Target, Cupin domain protein: MPIQDEQTSRAFLGIVQNLPITREGIVSKVPFETKNMQVSVFSVAKGQEISEHTSPKAVIVTLISGALNFTVGQAVHHMVAGDFIYLAPNEPHALSACEDSRVQLVMFSAK

Starting antibody Fv, with each chain numbered sequentially: VH: QVQLVQSGAEVKKPGASVKVSCKAFGYSFLFYYIHWVRQAPGQGLEWVGWILASEGRTNYAQKFQGRVTMTRDTSISTAYMELSRLRSDDTAVYYCARTTVIVDYMDIWGQGTMVTVSS VL: DIQMTQSPSSVSASVGDRVTIACRASESIDGFLNWYQQRPGKAPQLLIYAANFLQSGVPSRFSGSGSGTDFTLTINSLQPEDFATYYCQQGDGIDWTFGGGTKLEIK

In silico complex, binder last:
């Protein structure tokens, strides 16, 4: 079931702890998704990259652990744990993992 | 190289089931959704559903609810679509395609699998 | 569900012509519209994403524009290899829809 009820409070515990770094390099999970928003988490092995792309939704990218070089348009940001970036809809972005990293994305419609 | 390779053509009778495979090469399979899209002869593209490779969660188009099952085997980076209770209007080429969990566009497609349903 | 309407359903044009293909969404999808090219007997290939970003390897004669409900794909200086059917597409997690396609025939 891909769409969850926005009117019911829920807790999603242990998500990052159950998200291993793998030889395949990047693993994603999507624990929460409604019509208007999605929460996803990734593990990104050191040296892996997610090439430049856009999202149709606004995105808050939070670095949970590790270190990233995160590119927004032409600007490169070095993220450490606890940092976050807000991405407007359709803003081109990319990342590379300087260390084994775990990342949370909150995607939502920002009209 | 990054690619999706699908199983071969199938000929089925009405009422049977078909299971099509889609094997991923050259990328982090567990990062992506696998979508299934079909195209009846001379017709346009019709979305069937997706599976999230890491979790095995699925989302099906309403038209296919109750007849389609999507699964995957992460150990061999392979997604499957099974369509049951086949009818002649299920005759189509069935494609797999990928998206990340972030984007809404399908950047890599399989070569397609022709499924023919005839009595 | 969001309906995607493409026009025209087919068009004939000569090499070197400029061709414009329209896609209309039944409700606003902002700029979240993608274009695919499908050559005869082949799988679709991504051409343009997010209305106007060219996929890597796509010739610069292709361009996209639009936002909200009305979008266009333009091919400047049509080449023989552009003989194909073109599809627009939108997706939002659960509601993934394609336009009906526009077949481009080259004389």

All structures and outcomes described here are computed predictions, and none has been checked by experiment.

## Variant 1

What does heavy S54N, in CDR-H2, do to the starting design?

Result: It is predicted to be harmful, so the starting design remains the reference, the best so far. Heavy Ser54 hydrogen-bonds to the backbone of target Ser28. The variant cannot be placed reliably on the target, but asparagine may be too long for such a close approach.

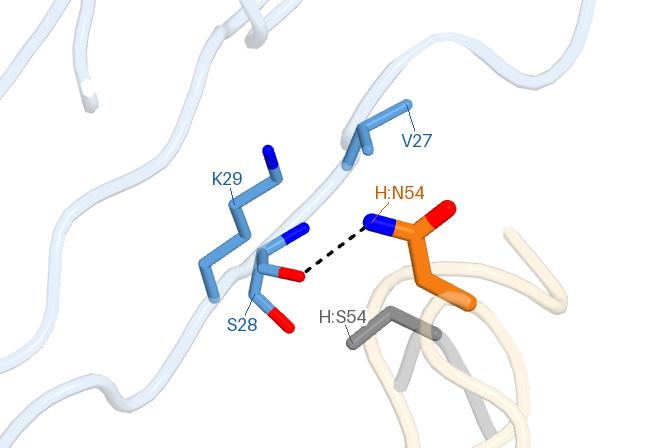
Heavy S54N beside target Val27, Ser28 and Lys29, with the old side chain gray, the new one orange and target residues blue. Only one of the repeated predictions is pictured each time, with dashes for its possible hydrogen bonds; the text follows the consensus of the predictions, so the two can differ.

## Variant 2

How does heavy D104E, in CDR-H3, compare?

Result: The variant is predicted to bind more tightly and becomes the reference. Heavy Asp104 only grazes target Pro56, whereas glutamate forms a salt bridge with target Lys57, probably because its extra methylene extends the charge's reach. Heavy Ile102 also picks up target Ile50 and light Phe32 picks up target Lys57, while light Phe53 leaves target Pro92.

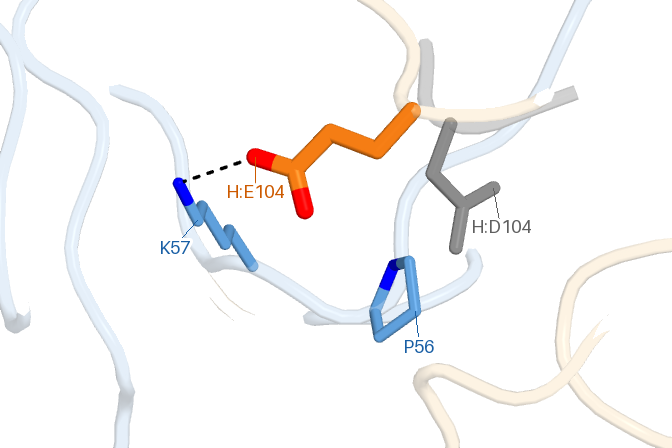
Heavy D104E with target Pro56 and Lys57.

## Variant 3

What happens when heavy S28Y, E55N and N59D are combined with light Y49T?

Result: The combination ranks far lower and is dropped. In the reference, heavy Ser28 and Glu55 hydrogen-bond to the target backbone at Glu24 and Val30, respectively, while heavy Asn59 and light Tyr49 hardly reach the target. Disturbing those bonds could explain the loss, but the variant's binding mode is uncertain and no substitution is isolated.

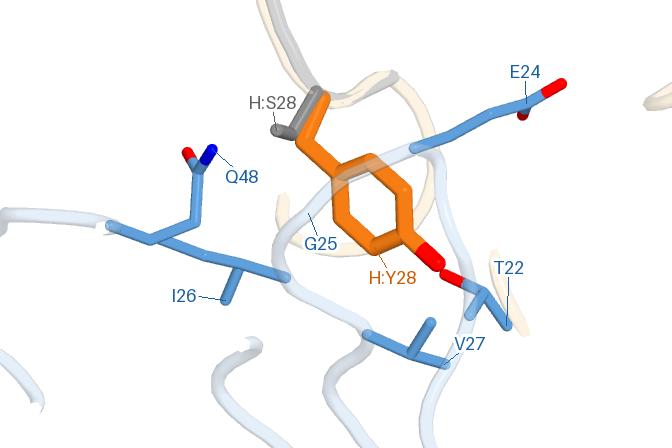
Heavy S28Y, laid onto the earlier design's pose, near target Glu24, Gly25 and Ile26.

## Variant 4

What about heavy S28N, T58L and I102V with light Y49N?

Result: These are predicted to impair binding greatly, and the reference stands. Heavy Ile102, in CDR-H3, nestles among target Phe42, Ile50, His53 and Leu105, a largely hydrophobic patch that valine may fill less well. With no dependable structure, the other substitutions remain suspects too, especially the replacement of hydrogen-bonding heavy Ser28.

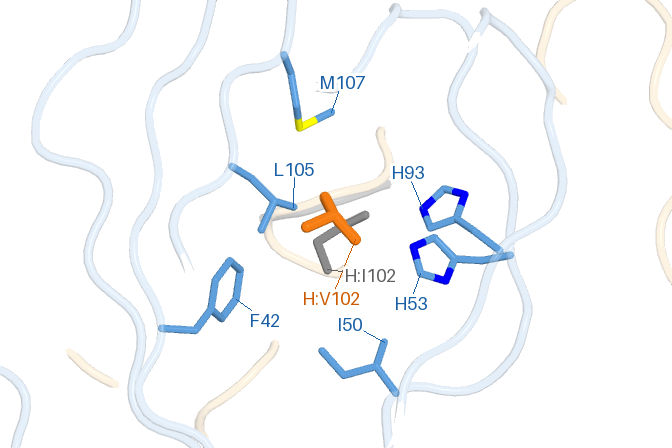
Heavy I102V with target Phe42, Ile50, His53 and Leu105.

## Variant 5

What is the effect of light F53Y, in CDR-L2?

Result: It is predicted to be harmless but brings no clear gain, so it is not kept. Either ring lies against target Thr54 and Asn90, and tyrosine adds a hydrogen bond to the latter's backbone. That bond may merely replace one with water.

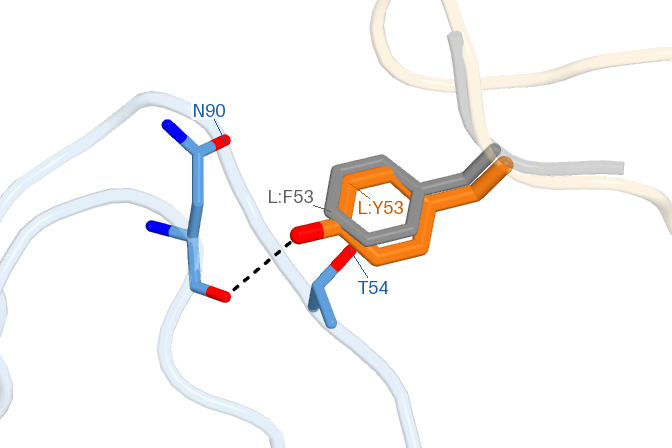
Light F53Y with target Thr54 and Asn90.

## Variant 6

How do heavy R57Y and V103T fare alongside light F53Y and D92Y?

Result: The variant ranks higher, and all four substitutions enter the reference. Light Tyr92, in CDR-L3, rests against target Lys35, which aspartate scarcely touches; an aromatic ring can suit lysine's long hydrocarbon stem. Heavy Tyr57 trades arginine's bond to the target Val30 backbone for contact with target Met1. Heavy Thr103 stays on target His53, and light Tyr53 keeps target Thr54 but not Asn90.

Elsewhere, heavy Val101 and Glu104 gain hydrogen bonds to target Gln38 and Ser55, respectively. Heavy Ile102 exchanges target Ile50 for Met107, and heavy Phe31 loses target Ser28. No single substitution can be credited.

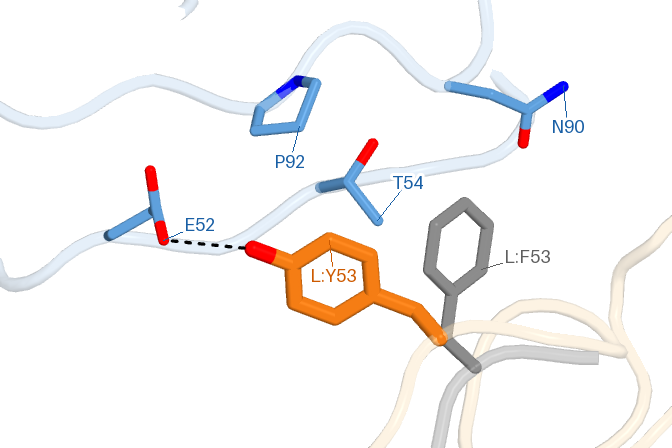
Light F53Y with target Glu52, Thr54, Asn90 and Pro92.

## Variant 7

What does heavy I102T do in CDR-H3?

Result: The variant is predicted to bind far more weakly and is set aside. Heavy Ile102 contacts target Phe42, His53, Leu105 and Met107. No convincing complex emerges with threonine, whose smaller, polar side chain probably suits this greasy surface poorly.

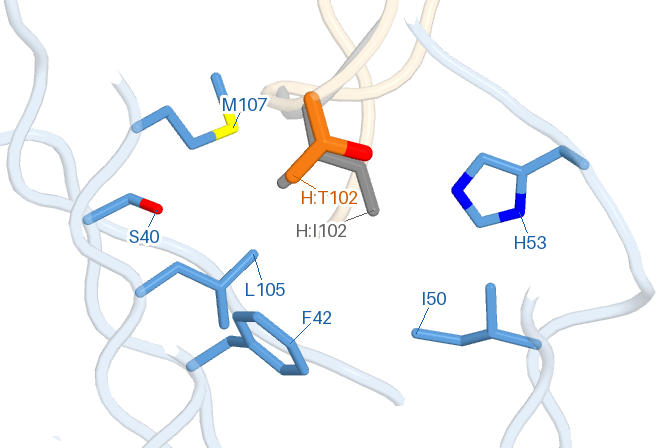
Heavy I102T with target Phe42, His53, Leu105 and Met107.

## Variant 8

How does the design respond to heavy F31V, in CDR-H1?

Result: This substitution is predicted to be very harmful, so phenylalanine stays. Its ring spans target Ile26, Phe42 and Ile50. Valine is also hydrophobic but likely too short to bridge them, though its own contacts cannot be assigned with confidence.

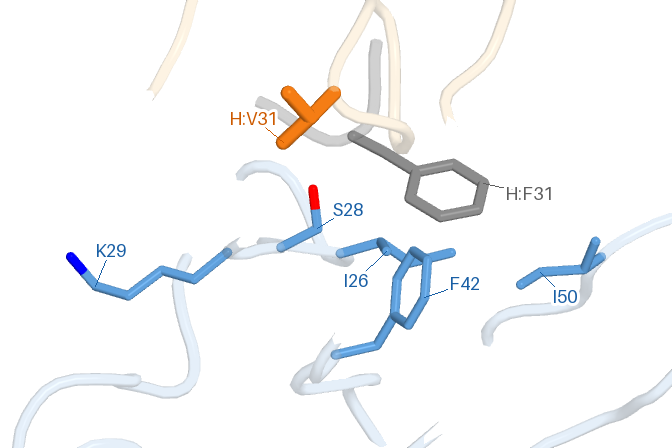
Heavy F31V with target Ile26, Phe42 and Ile50.

## Variant 9

What follows from heavy E55W together with light F32Y, G93W and I94K?

Result: The set ranks far lower and is discarded. Light Trp93 adds contacts with target Ile3, Thr34 and Lys35, and light Tyr32 adds a bond to the target Lys57 backbone. However, heavy Trp55 lacks glutamate's bond to the target Val30 backbone, light Lys94 puts a charged residue against hydrophobic target Ile3, and heavy Glu104 loses its bond to target Ser55. Whichever change is responsible, added contacts do not guarantee a better prediction.

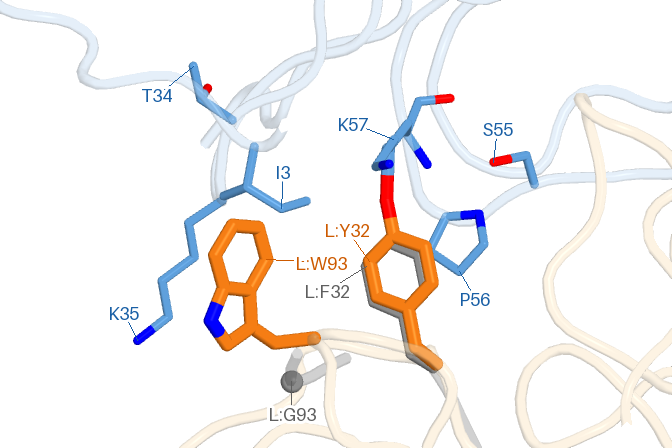
Light F32Y and G93W with target Ile3, Thr34, Lys35, Pro56 and Lys57.

## Variant 10

Where does light F32S, in CDR-L1, leave the design?

Result: It is predicted to impair binding severely and is not adopted. Light Phe32 lies against target Pro56 and Lys57, and aromatic faces pair well with proline rings. The variant's placement is unresolved, but serine presumably cannot supply that broad surface.

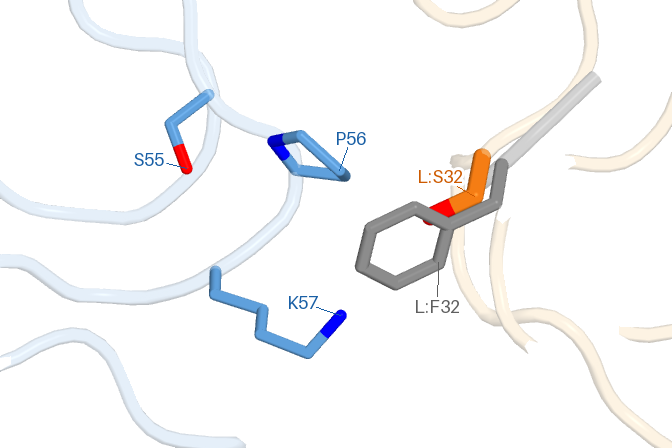
Light F32S with target Ser55, Pro56 and Lys57.

## Variant 11

What happens with heavy F31E?

Result: The variant is predicted to bind more weakly, leaving the reference unchanged. Glutamate still reaches target Ile26, and its backbone bonds to target Ser28, but contact with target Phe42 and Ile50 disappears. Heavy Leu30 and Glu104 each lose a hydrogen bond too. Taken with the valine result, this suggests that the site favors a large nonpolar side chain.

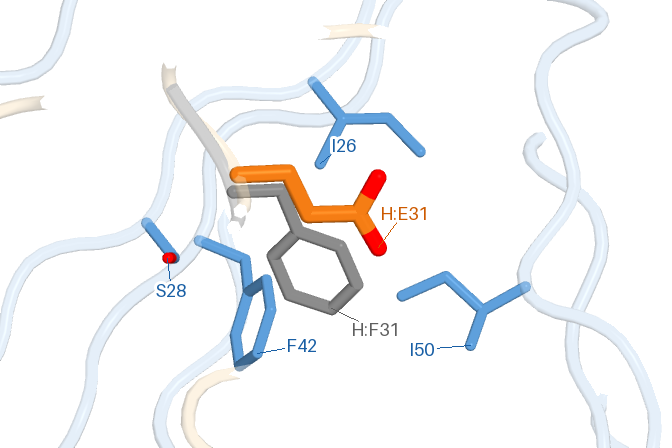
Heavy F31E with target Ile26, Ser28, Phe42 and Ile50.

## Variant 12

How do heavy L30W, T58Q and V101N perform with light I94W?

Result: Together they are predicted to be very harmful, and none is kept. In the reference, heavy Leu30 touches target Val27 and pairs backbone to backbone with target Ser28. Heavy Val101 sits against target Ser28, Val30 and Phe42, and light Ile94 meets target Ile3. Tryptophan's bulk or asparagine's polarity could upset these fits, but there is no trustworthy structure to distinguish the causes.

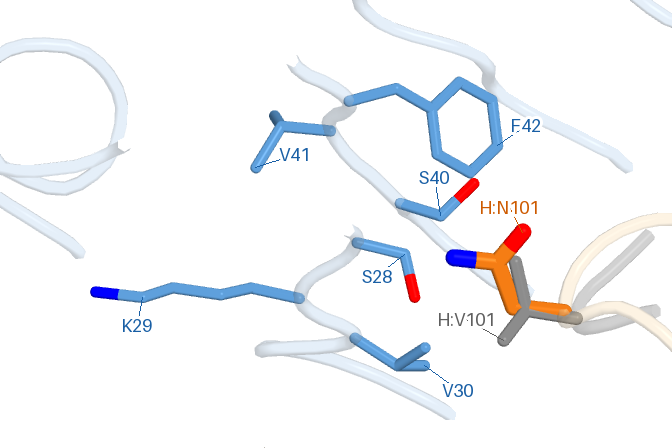
Heavy V101N, laid onto the earlier design's pose, near target Ser28, Val30 and Phe42.

## Variant 13

What does heavy Y57R, restoring the original CDR-H2 residue, change?

Result: The variant ranks about level, so heavy Tyr57 stays. Arginine gives up contact with target Met1 for a hydrogen bond to the target Val30 backbone and a salt bridge with target Glu33. The two arrangements seem comparable, suggesting that heavy R57Y is not the main source of the gain in variant 6.

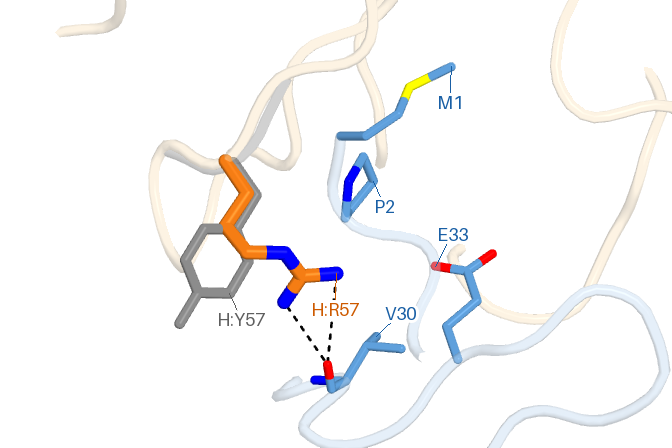
Heavy Y57R with target Met1, Pro2, Val30 and Glu33.

## Variant 14

What comes of heavy A53V plus light G31M, Y92D and I94L?

Result: Much weaker binding is predicted, and the reference holds. Light Met31 settles against target Pro56, and light Leu94 reaches target Lys35 as well as Ile3. Light Asp92, however, loses tyrosine's contact with that lysine, and heavy Glu104 no longer bonds to target Ser55. Heavy position 53 has no stable target contact either way. Removing the tyrosine may matter, but its effect is not isolated.

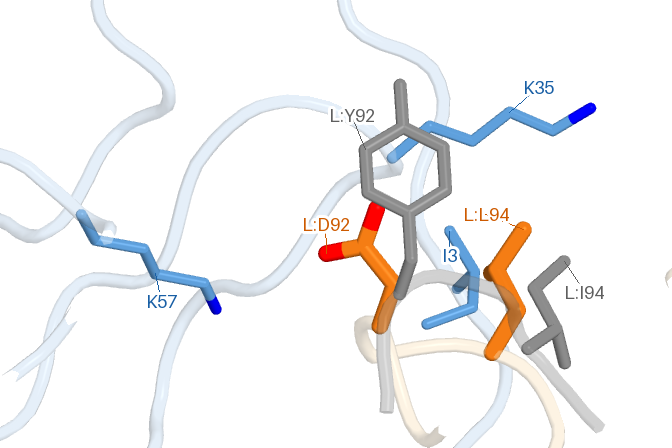
Light I94L and Y92D with target Ile3, Lys35 and Lys57.

## Variant 15

How does heavy T99R, in CDR-H3, compare?

Result: It is predicted to improve binding and joins the reference. Neither threonine nor arginine makes lasting contact with the target, although heavy Ile102 regains target Ile50 and lets go of Met107. The contacts do not explain the gain; an indirect effect on loop shape is possible.

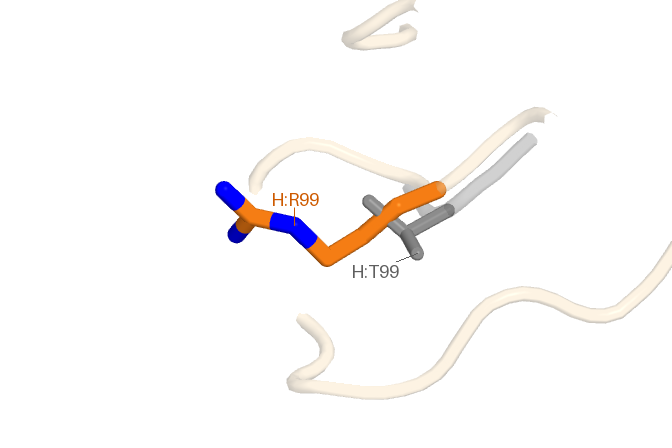
Heavy T99R, with no target residue close enough to be drawn.

## Variant 16

What does heavy I102T do with heavy Arg99 in place?

Result: It again ranks far lower, and isoleucine is retained. Heavy Ile102 touches target Ile50, His53 and Leu105, of which threonine keeps only Leu105. Similar outcomes in both backgrounds support a need for hydrophobic bulk here.

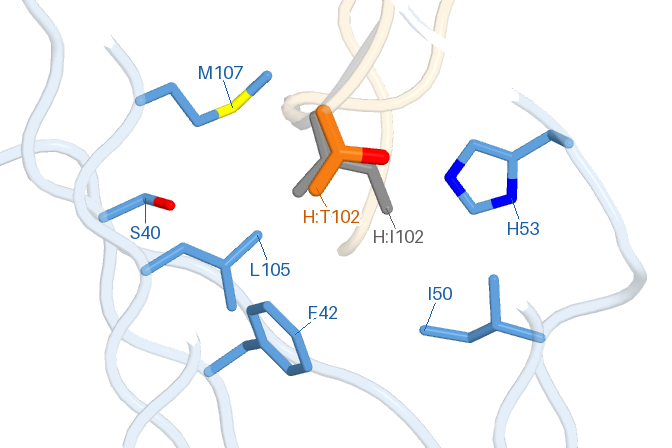
Heavy I102T with target Ile50, His53 and Leu105.

## The final design

Variant 15 is the best overall and ranks far higher than the start, with moderate confidence in its predicted interface. It carries heavy R57Y, T99R, V103T and D104E, and light F53Y and D92Y.

Final sequence: VH: QVQLVQSGAEVKKPGASVKVSCKAFGYSFLFYYIHWVRQAPGQGLEWVGWILASEGYTNYAQKFQGRVTMTRDTSISTAYMELSRLRSDDTAVYYCARRTVITEYMDIWGQGTMVTVSS VL: DIQMTQSPSSVSASVGDRVTIACRASESIDGFLNWYQQRPGKAPQLLIYAANYLQSGVPSRFSGSGSGTDFTLTINSLQPEDFATYYCQQGYGIDWTFGGGTKLEIK

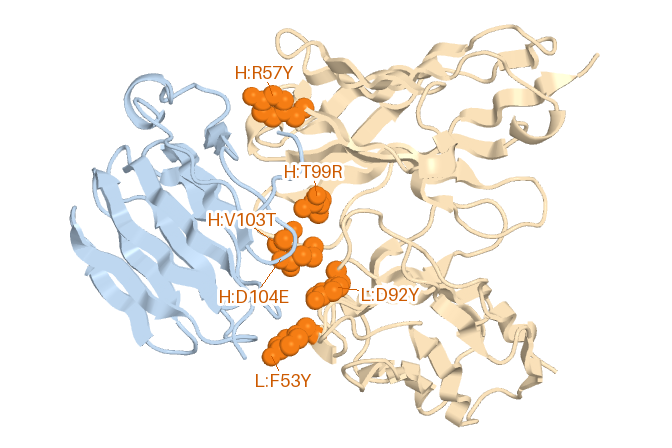
The whole final complex, with the target pale blue, the binder pale orange and side chains that differ from the start as orange spheres.

## What does this target want from a binder?

The predictions most clearly favor substantial nonpolar side chains: heavy Phe31 against target Ile26, Phe42 and Ile50; heavy Ile102 against target Ile50, His53 and Leu105; and light Phe32 against target Pro56 and Lys57.

They also favor keeping the hydrogen bonds from heavy Ser28, Leu30, Ser54 and Glu55 to the target backbone between Glu24 and Val30, although only heavy Ser54 is tested alone. Glutamate is preferred to aspartate at heavy 104, where the final model shows a bond to target Ser55 but no longer the salt bridge. Arginine is preferred to threonine at heavy 99, for unclear reasons. Light Tyr92 against target Lys35 has support only from combined substitutions. Heavy 57 accepts arginine or tyrosine, and light 53 accepts phenylalanine or tyrosine.

Above all, the predictions argue against putting smaller or polar residues at the nonpolar anchors, and against adding bulky contacts at the expense of existing ones.